# Side-chain changes in a nanobody directed at a Sulfurimonas lipoprotein

A surface that mixes charged and hydrophobic groups poses a chemical problem: a binder must cover the nonpolar patches without stripping water from charges it cannot pair. The site examined here, on the ABC-type transport auxiliary lipoprotein component domain-containing protein of Sulfurimonas sp., was of this kind, with leucine, isoleucine and tyrosine lying among lysine, arginine and aspartate. All structures were predicted, and every statement about binding rests on a computed assessment of their interfaces rather than on measurement.

Target sequence: MKIVLIFLTLFFSACTTIQPHVSEYRLAPNIQEQEYMAKQCRDKSLKVGQVFSSNTLMSQKMKYIQAEYQESVFTQSKWARTPNKAISDALVKSIRSSALFFNTSTYKSRTKADLLLEADVEKFIQYFKQENEKSYVEVVLTFNLLNTNNSKSLSHSTFTAKIDAGSLDAKGGVIALNLGLSRVLYETNIWLNGVCK

Starting nanobody (VHH) sequence: QVQLQESGGGLVQPGGSLRLSCAASGSTSSITFMGWYRQPPGKQREWVATIWPDGLKLYADSVKGRFAISRDNAKNTVYLQMNDLKPEDTAVYYCNAEARSPSSWGQGTQVTVSS

Modelled complex:
């Protein structure tokens, strides 16, 4: 009884890793080029503090909410920069364009300023509503303007934007978040103009 | 419920101009802002411009300096003045209105930029 040994040659196909398409999105809100009339702050320096935010906004992962108490992550979309840093930079740029202050510096500056602006990002997220097959975003920022020397609050305000997404995907959310951030930054300059009267 | 009626599309040569109109009717007091989107042939819908009742205007980078959005609050009508039109501006243009209820969209108006 001759046992025929069949030599099974294992062909290793090189495992080609198929890279999923991942879109990178930027926060690039529109900044209004508008000079404001208030003059009381023109001899004061302003520092914009690092924005306070949840850990969700310290990540390049794009999160969304589809069910109460549940956050999910887009698998094929990410932020080019963490939203907390992008929002902070946009805020500085927007306030500089207002010309309300002698200068406006970032939290990275070593110089002491006369005033400190604290900002909390309370909401910056996309929602999906399955019952309506709709998506929208919320942008909620709260501001506190302080005298740097005594930490006394001079004024505070909260601005909210709720904007329907033009498409049921991450791109629709990014457009809507940029519109919402643009609106909130505009309202912030109106508020600062009122304070500086 | 808000209803939107668009008008003003058509055929124009490169470098030409068109003015789109979007008249809102119905529950217009609930409108928080209005804007324009466009869908080029074979591409996804893209944002063009938005206007708030307090006069804030935002534009996509691709149309800044060529397009101007405006609003007649008395008529609840939003306009898009499109100047220096280019072949890449060819698209169906949609008006949109954000309200406390779901957003409303027009049926679209065709803009074709061709010699």
């Amino acid at each position: 009884m001759k046992i025929v040994l069949i030599f099974l040659t294992l062909f290793f196909s090189a495992c080609t890793t198929i890279q999923p398409h991942v879109s990178e999105y930027r926060l690039a809100p529109n900044i209004q080029e508008q000079e404001y009339m208030a003059k009381q702050c023109r001899d004061k320096s302003l520092k914009v503090g690092q924005v306070f935010s949840s850990n969700t906004l310290m990540s390049q992962k794009m999160k969304y909410i589809q069910a109460e108490y549940q956050e999910s992550v887009f698998t094929q979309s990410k932020w080019a920069r963490t939203p907390n840093k992008a929002i902070s930079d946009a805020l500085v740029k927007s306030i500089r364009s207002s010309a309300l202050f002698f200068n406006t510096s970032t939290y990275k500056s070593r110089t002491k300023a006369d005033l400190l602006l604290e900002a909390d990002v309370e909401k910056f997220i996309q929602y999906f509503k399955q019952e309506n097959e709709k998506s929208y975003v919320e942008v909620v920022l709260t501001f506190n303007l302080l005298n740097t020397n005594n930490s006394k609050s001079l004024s505070h305000s909260t601005f909210t934007a709720k904007i329907d997404a033009g498409s049921l995907d991450a791109k629709g959310g990014v457009i809507a978040l940029n519109l919402g951030l643009s609106r909130v930054l505009y309202e912030t300059n109106i508020w600062l103009n009122g304070v500086c009267k | 419920q808000v209803q939107l009626q668009e008008s003003g599309g058509g055929l124009v040569q490169p470098g030409g101009s068109l003015r789109l109109s979007c008249a809102a009717s119905g529950s217009t007091s609930s409108i928080t802002f209005m804007g324009w989107y466009r869908q080029p042939p074979g591409k996804q819908r893209e944002w063009v411009a938005t206007i708030w009742p307090d006069g804030l205007k935002l534009y996509a980078d691709s149309v800044k300096g060529r397009f101007a959005i405006s609003r007649d609050n008395a008529k609840n009508t939003v306009y898009l003045q499109m100047n220096d039109l280019k072949p890449e501006d060819t698209a169906v243009y949609y008006c949109n209105a954000e309200a406390r209820s779901p957003s409303s969209w027009g049926q679209g108006t065709q803009v074709t930029v061709s010699s």

Residues were numbered sequentially along each chain, not by an antibody scheme. Each mutant was made from the current lead, initially the starting nanobody, and compared with it. All changes were in the nanobody.

## CDR2 and the target helix

The CDR2 change Leu56Ala gave a far poorer predicted binder. Leucine had rested against target Gln32 and the helix residues Arg183 and Tyr186, whereas the mutant could not be placed reliably on the target. A methyl group was probably too short to cover the tyrosine ring and the aliphatic stem of the arginine. Leu56 was retained.

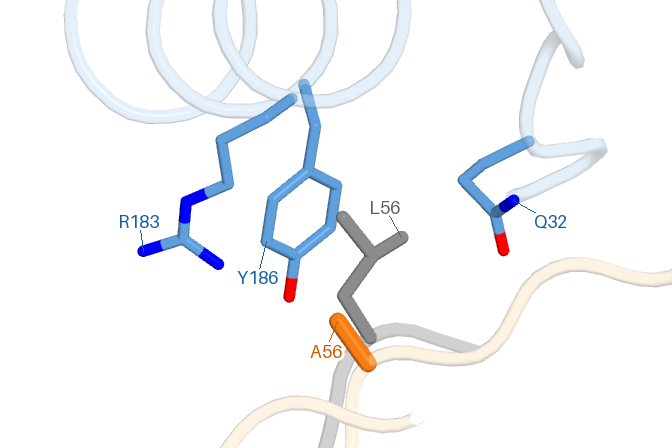
Leu56Ala laid onto the earlier pose near Gln32, Arg183 and Tyr186, with the old side chain gray, the new one orange and target residues blue. Here and below, any dashes link polar atoms that lie close in one sampled model; some don't hold up in repeat predictions, and the text doesn't count them.

## CDR3, CDR1 and the target strands

With Ala99Ser and Ser103Gly together in CDR3, the modelled interaction became weaker. Position 99 made no persistent target contact as either residue. Ser103 had lain against target Asp164 and hydrogen-bonded to it through both side chain and backbone, while glycine offered only backbone bonds, to target Lys134 and Asp164. Losing the hydroxyl may have mattered in this setting, but the two changes were not separated, and neither was kept.

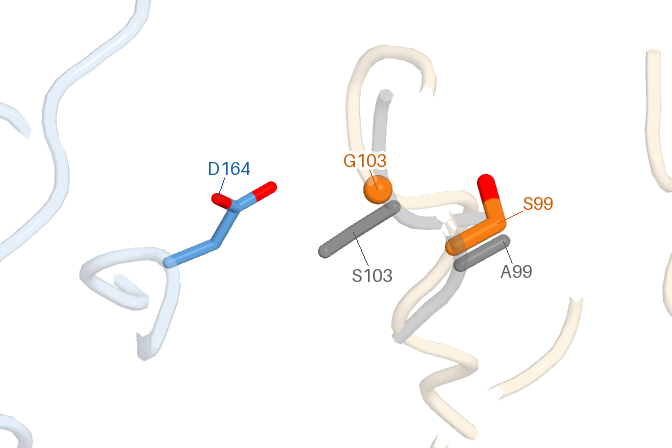
Ser103Gly and Ala99Ser, shown with target Asp164.

Predicted affinity was higher for the CDR3 mutant carrying Glu98Phe and Pro102Glu. Glu98 had touched target Ile163 and hydrogen-bonded to the backbone of Asp164, but its carboxylate sat close to that residue's like charge. Phenylalanine removed this charge and lay against target Lys162 and Asp164. At position 102, a simple contact between proline and target Lys134 became a salt bridge. Nanobody Ser101 also gained a hydrogen bond to target Lys162, while Ser103 lost its backbone bond to Asp164. In effect, an acid had moved from beside an acid to beside a base, a plausible source of the gain, although neither change could be credited alone. This mutant became the current lead.

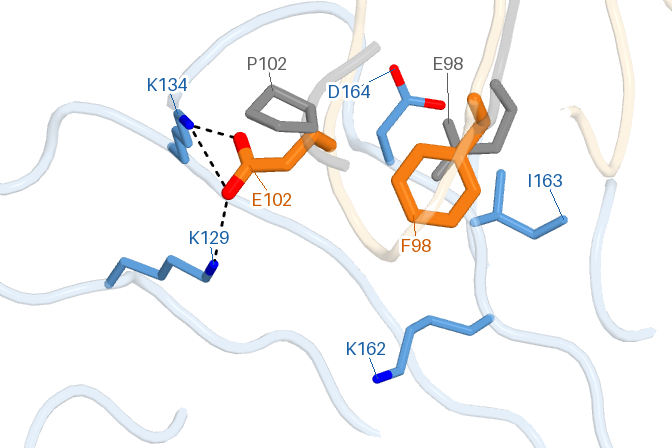
Glu98Phe and Pro102Glu beside target Lys129, Lys134, Lys162, Ile163 and Asp164.

Combining Phe33Tyr in CDR1 with Phe98Asp in CDR3 left predicted affinity about the same. Tyrosine preserved the contact with target Ile163 and added a hydrogen bond to the Asp164 backbone, and framework Trp105 came against target Gly166. Asp98, however, gave up the phenyl ring's contacts and returned a negative charge to the vicinity of target Asp164. Gains and losses may have cancelled, and the lead was unchanged.

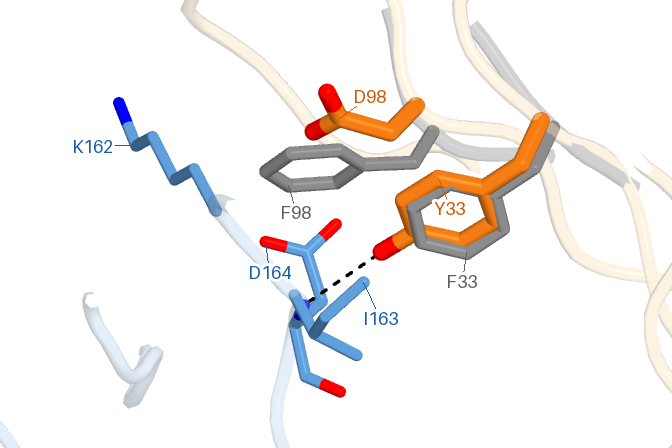
Phe33Tyr and Phe98Asp near target Lys162, Ile163 and Asp164.

## The helix-facing surface, with accompanying CDR3 changes

Leu56Ile, alone in CDR2, made the modelled interaction far weaker and was discarded. The leucine contacts with target Gln32, Arg183 and Tyr186 gave way to an uncertain binding arrangement. Isoleucine has the same size and similar hydrophobicity but branches nearer the backbone, which suggested that shape and reach mattered here.

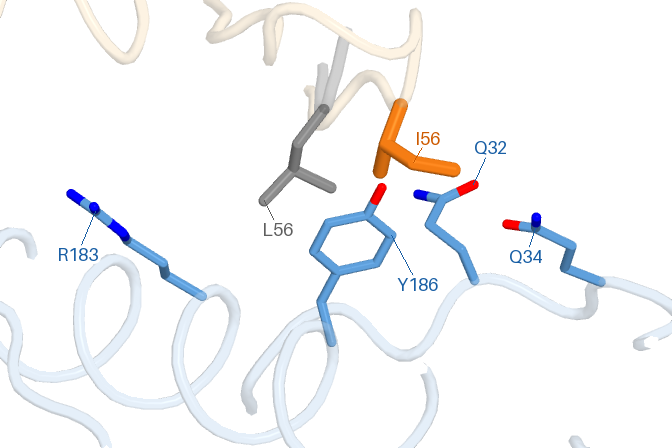
Leu56Ile among target Gln32, Gln34, Arg183 and Tyr186.

When Leu56Ile was paired with Asn96Asp in CDR3, predicted affinity was far lower. Asn96 had only grazed target Asp164, and the mutant yielded no dependable complex. An added acid near that aspartate could have been unfavorable, but Leu56Ile was sufficient to explain the loss. Neither change was carried forward.

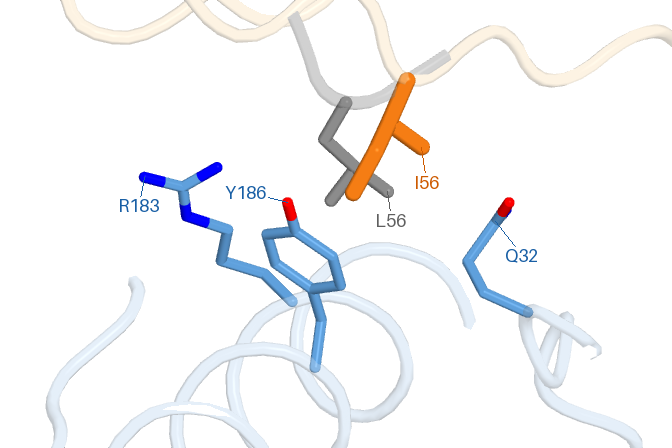
Leu56Ile with target Gln32, Arg183 and Tyr186.

The mutant bearing Leu56Ala and the CDR3 change Phe98Trp was a far poorer predicted binder and was set aside. Its placement was too uncertain to show whether tryptophan could take over the phenylalanine's contacts with target Lys162 and Asp164. Because Leu56Ala had already been damaging alone in the starting nanobody, little could be inferred about the larger ring.

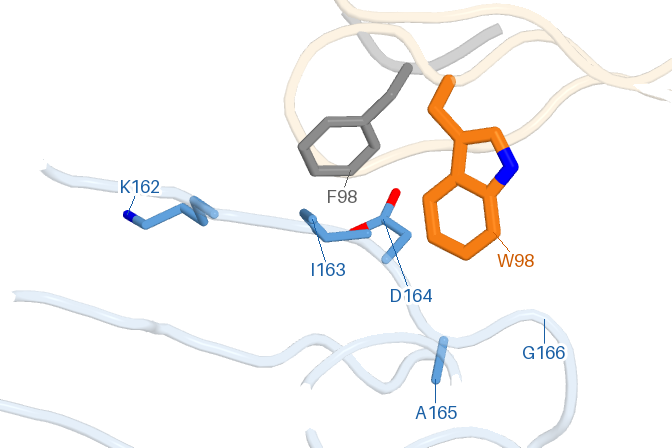
Phe98Trp beside target Lys162, Ile163, Asp164, Ala165 and Gly166.

Trp52Ile with Leu56Ala, both in CDR2, lowered predicted affinity sharply. Both original side chains had leaned on target Arg183, whose guanidinium group can interact favorably with a tryptophan ring. Shrinking them presumably uncovered this part of the helix, and no credible binding geometry emerged. The contribution of Trp52 could not be distinguished from that of Leu56, and both stayed in the lead.

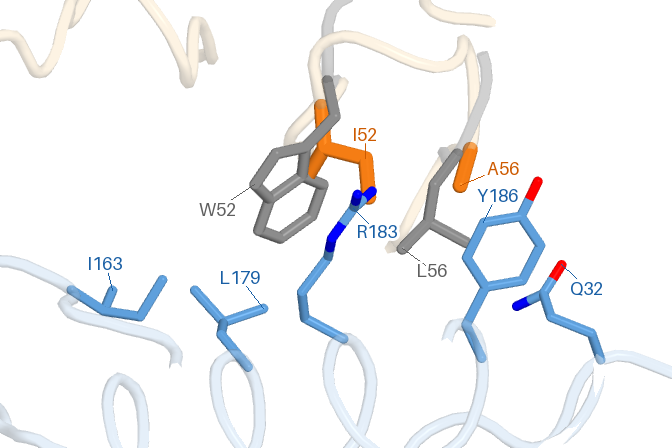
Trp52Ile and Leu56Ala laid onto the earlier pose, with target Gln32, Ile163, Leu179, Arg183 and Tyr186.

The modelled interaction was much weaker with Leu58Tyr in CDR2 and Ser101Tyr in CDR3. Leu58 had fitted against target Asn30, Leu179 and Ser182, and Ser101 had hydrogen-bonded to target Lys162. The mutant had no well-defined position on the target. Either bulky ring might have crowded a space suited to a smaller residue, and both changes were dropped.

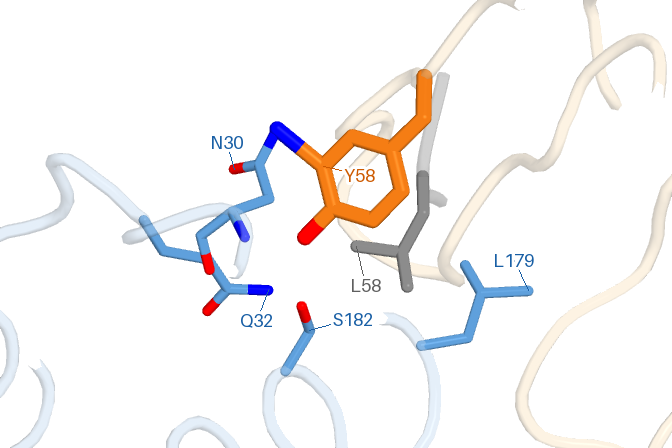
Leu58Tyr near target Asn30, Gln32, Leu179 and Ser182.

## The strand surface and the flanking charges

Thr28Ile in CDR1 and Ser103Gly in CDR3 together produced a better predicted binder. Neither threonine nor isoleucine at position 28 engaged the target consistently, and glycine exchanged the serine's hydrogen bond to target Asp164 for a marginal contact. The gains appeared elsewhere: nanobody Asn96 formed a hydrogen bond to Asp164, and Phe98 extended its contacts to target Tyr136 and Ile163. Glycine may have let CDR3 settle differently, although an indirect effect of Ile28 could not be excluded. Ser103Gly had earlier belonged to a poorer predicted binder, so its effect probably depended on the surrounding sequence or on the change accompanying it. Both changes entered the current lead.

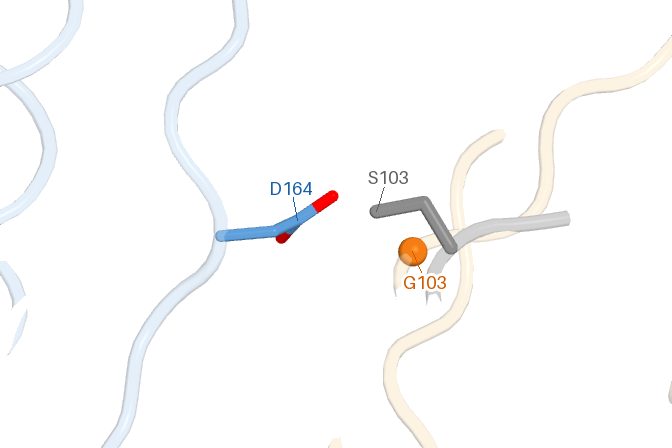
Ser103Gly beside target Asp164.

Predicted affinity fell steeply with Asp54Lys in CDR2 and Phe98Tyr in CDR3. Asp54 had formed a salt bridge with target Arg183, and lysine would have turned that attraction into repulsion. Tyrosine also added a hydroxyl to a ring seated against target Tyr136, Lys162, Ile163 and Asp164. Charge reversal seemed the likelier cause, but the pair was not separated and the complex could not be modelled with confidence. The lead stood.

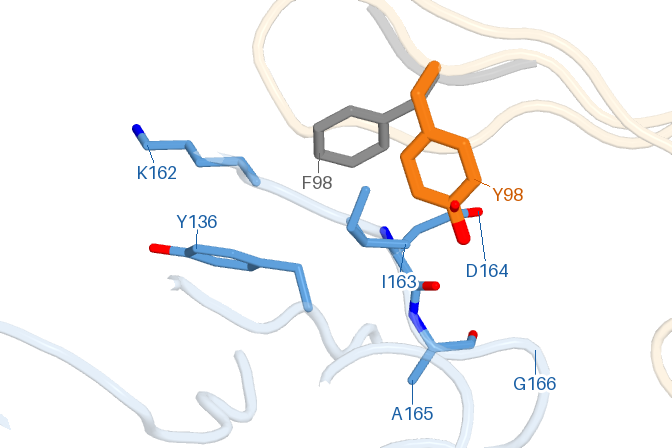
Phe98Tyr laid onto the earlier pose, with target Tyr136 and Lys162 through Gly166.

The CDR3 changes Asn96His and Phe98Ile gave a far poorer predicted binder. Histidine touched target Asp164 without reproducing the asparagine's hydrogen bond. Isoleucine also reached Asp164 but lost the ring's contacts with target Tyr136, Lys162 and Ile163. New contacts from nanobody Ser101 to Lys162 and from the Gly103 backbone to Asp164 apparently did not compensate. The lost bond, the reduced coverage or both could have been responsible, and the mutant was not kept.

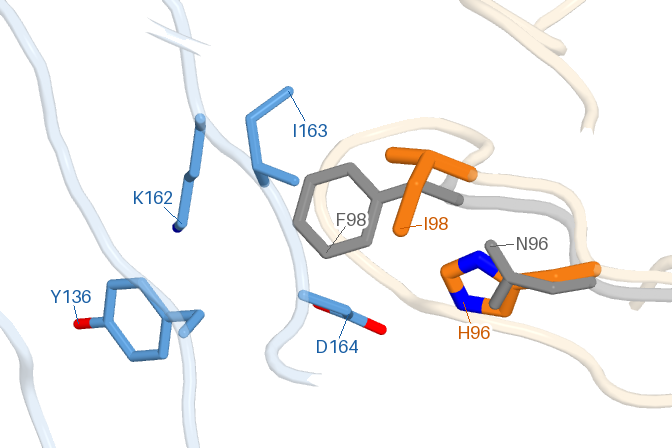
Phe98Ile and Asn96His near target Tyr136, Lys162, Ile163 and Asp164.

The single CDR1 change Phe33Asn strengthened the modelled interaction. Phenylalanine had rested on target Ile163, whereas asparagine hydrogen-bonded to the backbone of Lys162. In the framework, Gln44 came against target Ser167 and Arg45 bonded to the Gly166 backbone. Nanobody Asn96 also settled against target Asp164, while Leu58 lost contact with Ser182. A small amide suits exposed backbone groups on a strand, and it may have allowed the framework to approach more closely. The mutant became the current lead.

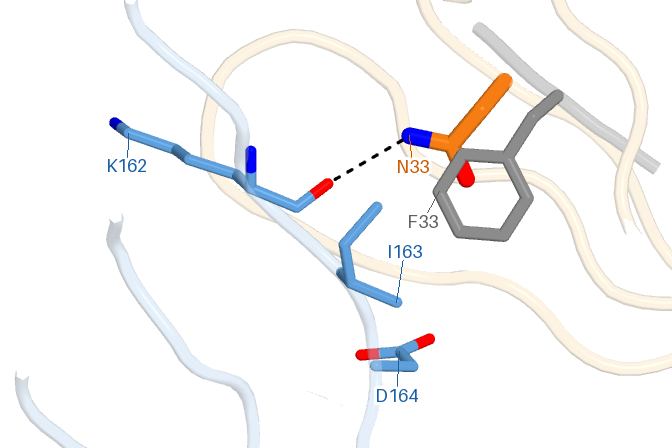
Phe33Asn alongside target Lys162, Ile163 and Asp164.

Restoring two starting CDR3 residues, through Glu102Pro and Gly103Ser, made no clear difference to predicted affinity. The salt bridge with target Lys134 gave way to glancing proline contacts with Gln130 and Lys134. Nanobody Ser101 lost its bond to target Lys162, and Trp105 its contact with Gly166. In return, Ser103 hydrogen-bonded to target Asp164, which glycine had only brushed. The salt bridge thus appeared dispensable in this combination, but the lead was retained.

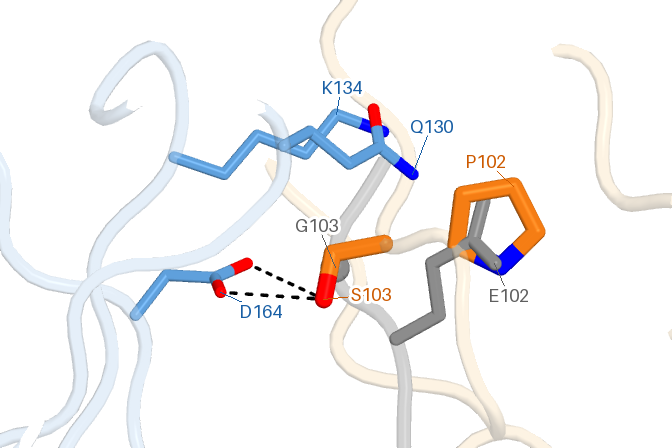
Gly103Ser and Glu102Pro with target Gln130, Lys134 and Asp164.

With Asp54Glu and Leu56Met in CDR2, the modelled interaction was essentially unchanged. Glutamate maintained the salt bridge to target Arg183. Methionine covered target Gln32, Arg183 and Tyr186 as leucine had, and both it and Leu58 reached Ser182. Like leucine, and unlike alanine or isoleucine, methionine extends well outward without branching next to the backbone, which may explain why it was tolerated. The changes were not adopted.

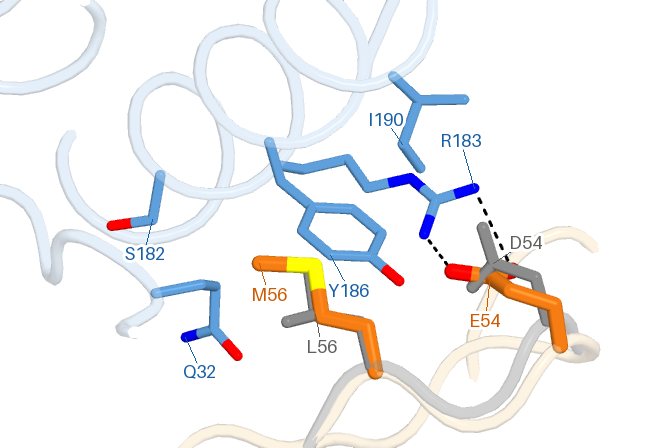
Leu56Met and Asp54Glu near target Gln32, Ser182, Arg183, Tyr186 and Ile190.

## The interface as a whole

The best design overall carried Thr28Ile, Phe33Asn, Glu98Phe, Pro102Glu and Ser103Gly. It was a far better predicted binder than the starting nanobody, and its interface was modelled with confidence.

Final nanobody sequence: QVQLQESGGGLVQPGGSLRLSCAASGSISSITNMGWYRQPPGKQREWVATIWPDGLKLYADSVKGRFAISRDNAKNTVYLQMNDLKPEDTAVYYCNAFARSEGSWGQGTQVTVSS

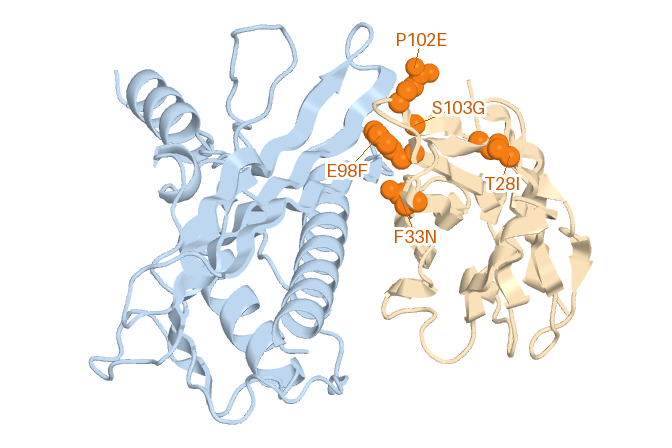
The whole final complex, with the target pale blue, the nanobody pale orange and side chains that differ from the start as orange spheres.

At the target helix, the predictions favored leucine or methionine at nanobody position 56, against Arg183 and Tyr186, and an acid at position 54 to pair with Arg183. Nanobody Trp47, Trp52 and Leu58 supplied further cover over target Ile175, Leu179 and Arg183, although none was tested alone.

Along the target strands, they favored a small amide at nanobody position 33 for the Lys162 backbone and, with less certainty, asparagine at 96 for Asp164 and phenylalanine at 98 across Tyr136 and Lys162 to Asp164. Nanobody Ser101 bonded to target Lys162, and framework residues met the target's Gly166 to Asp169 loop. Positions 102 and 103 accepted either glutamate with glycine or proline with serine.

The predictions argued most clearly against alanine or isoleucine at position 56. On the evidence of paired changes only, they also disfavored a positive charge facing target Arg183, tyrosines at nanobody positions 58 and 101, and histidine at 96 with isoleucine at 98. An acid beside target Asp164 appeared unhelpful, though it was tolerated in one combination.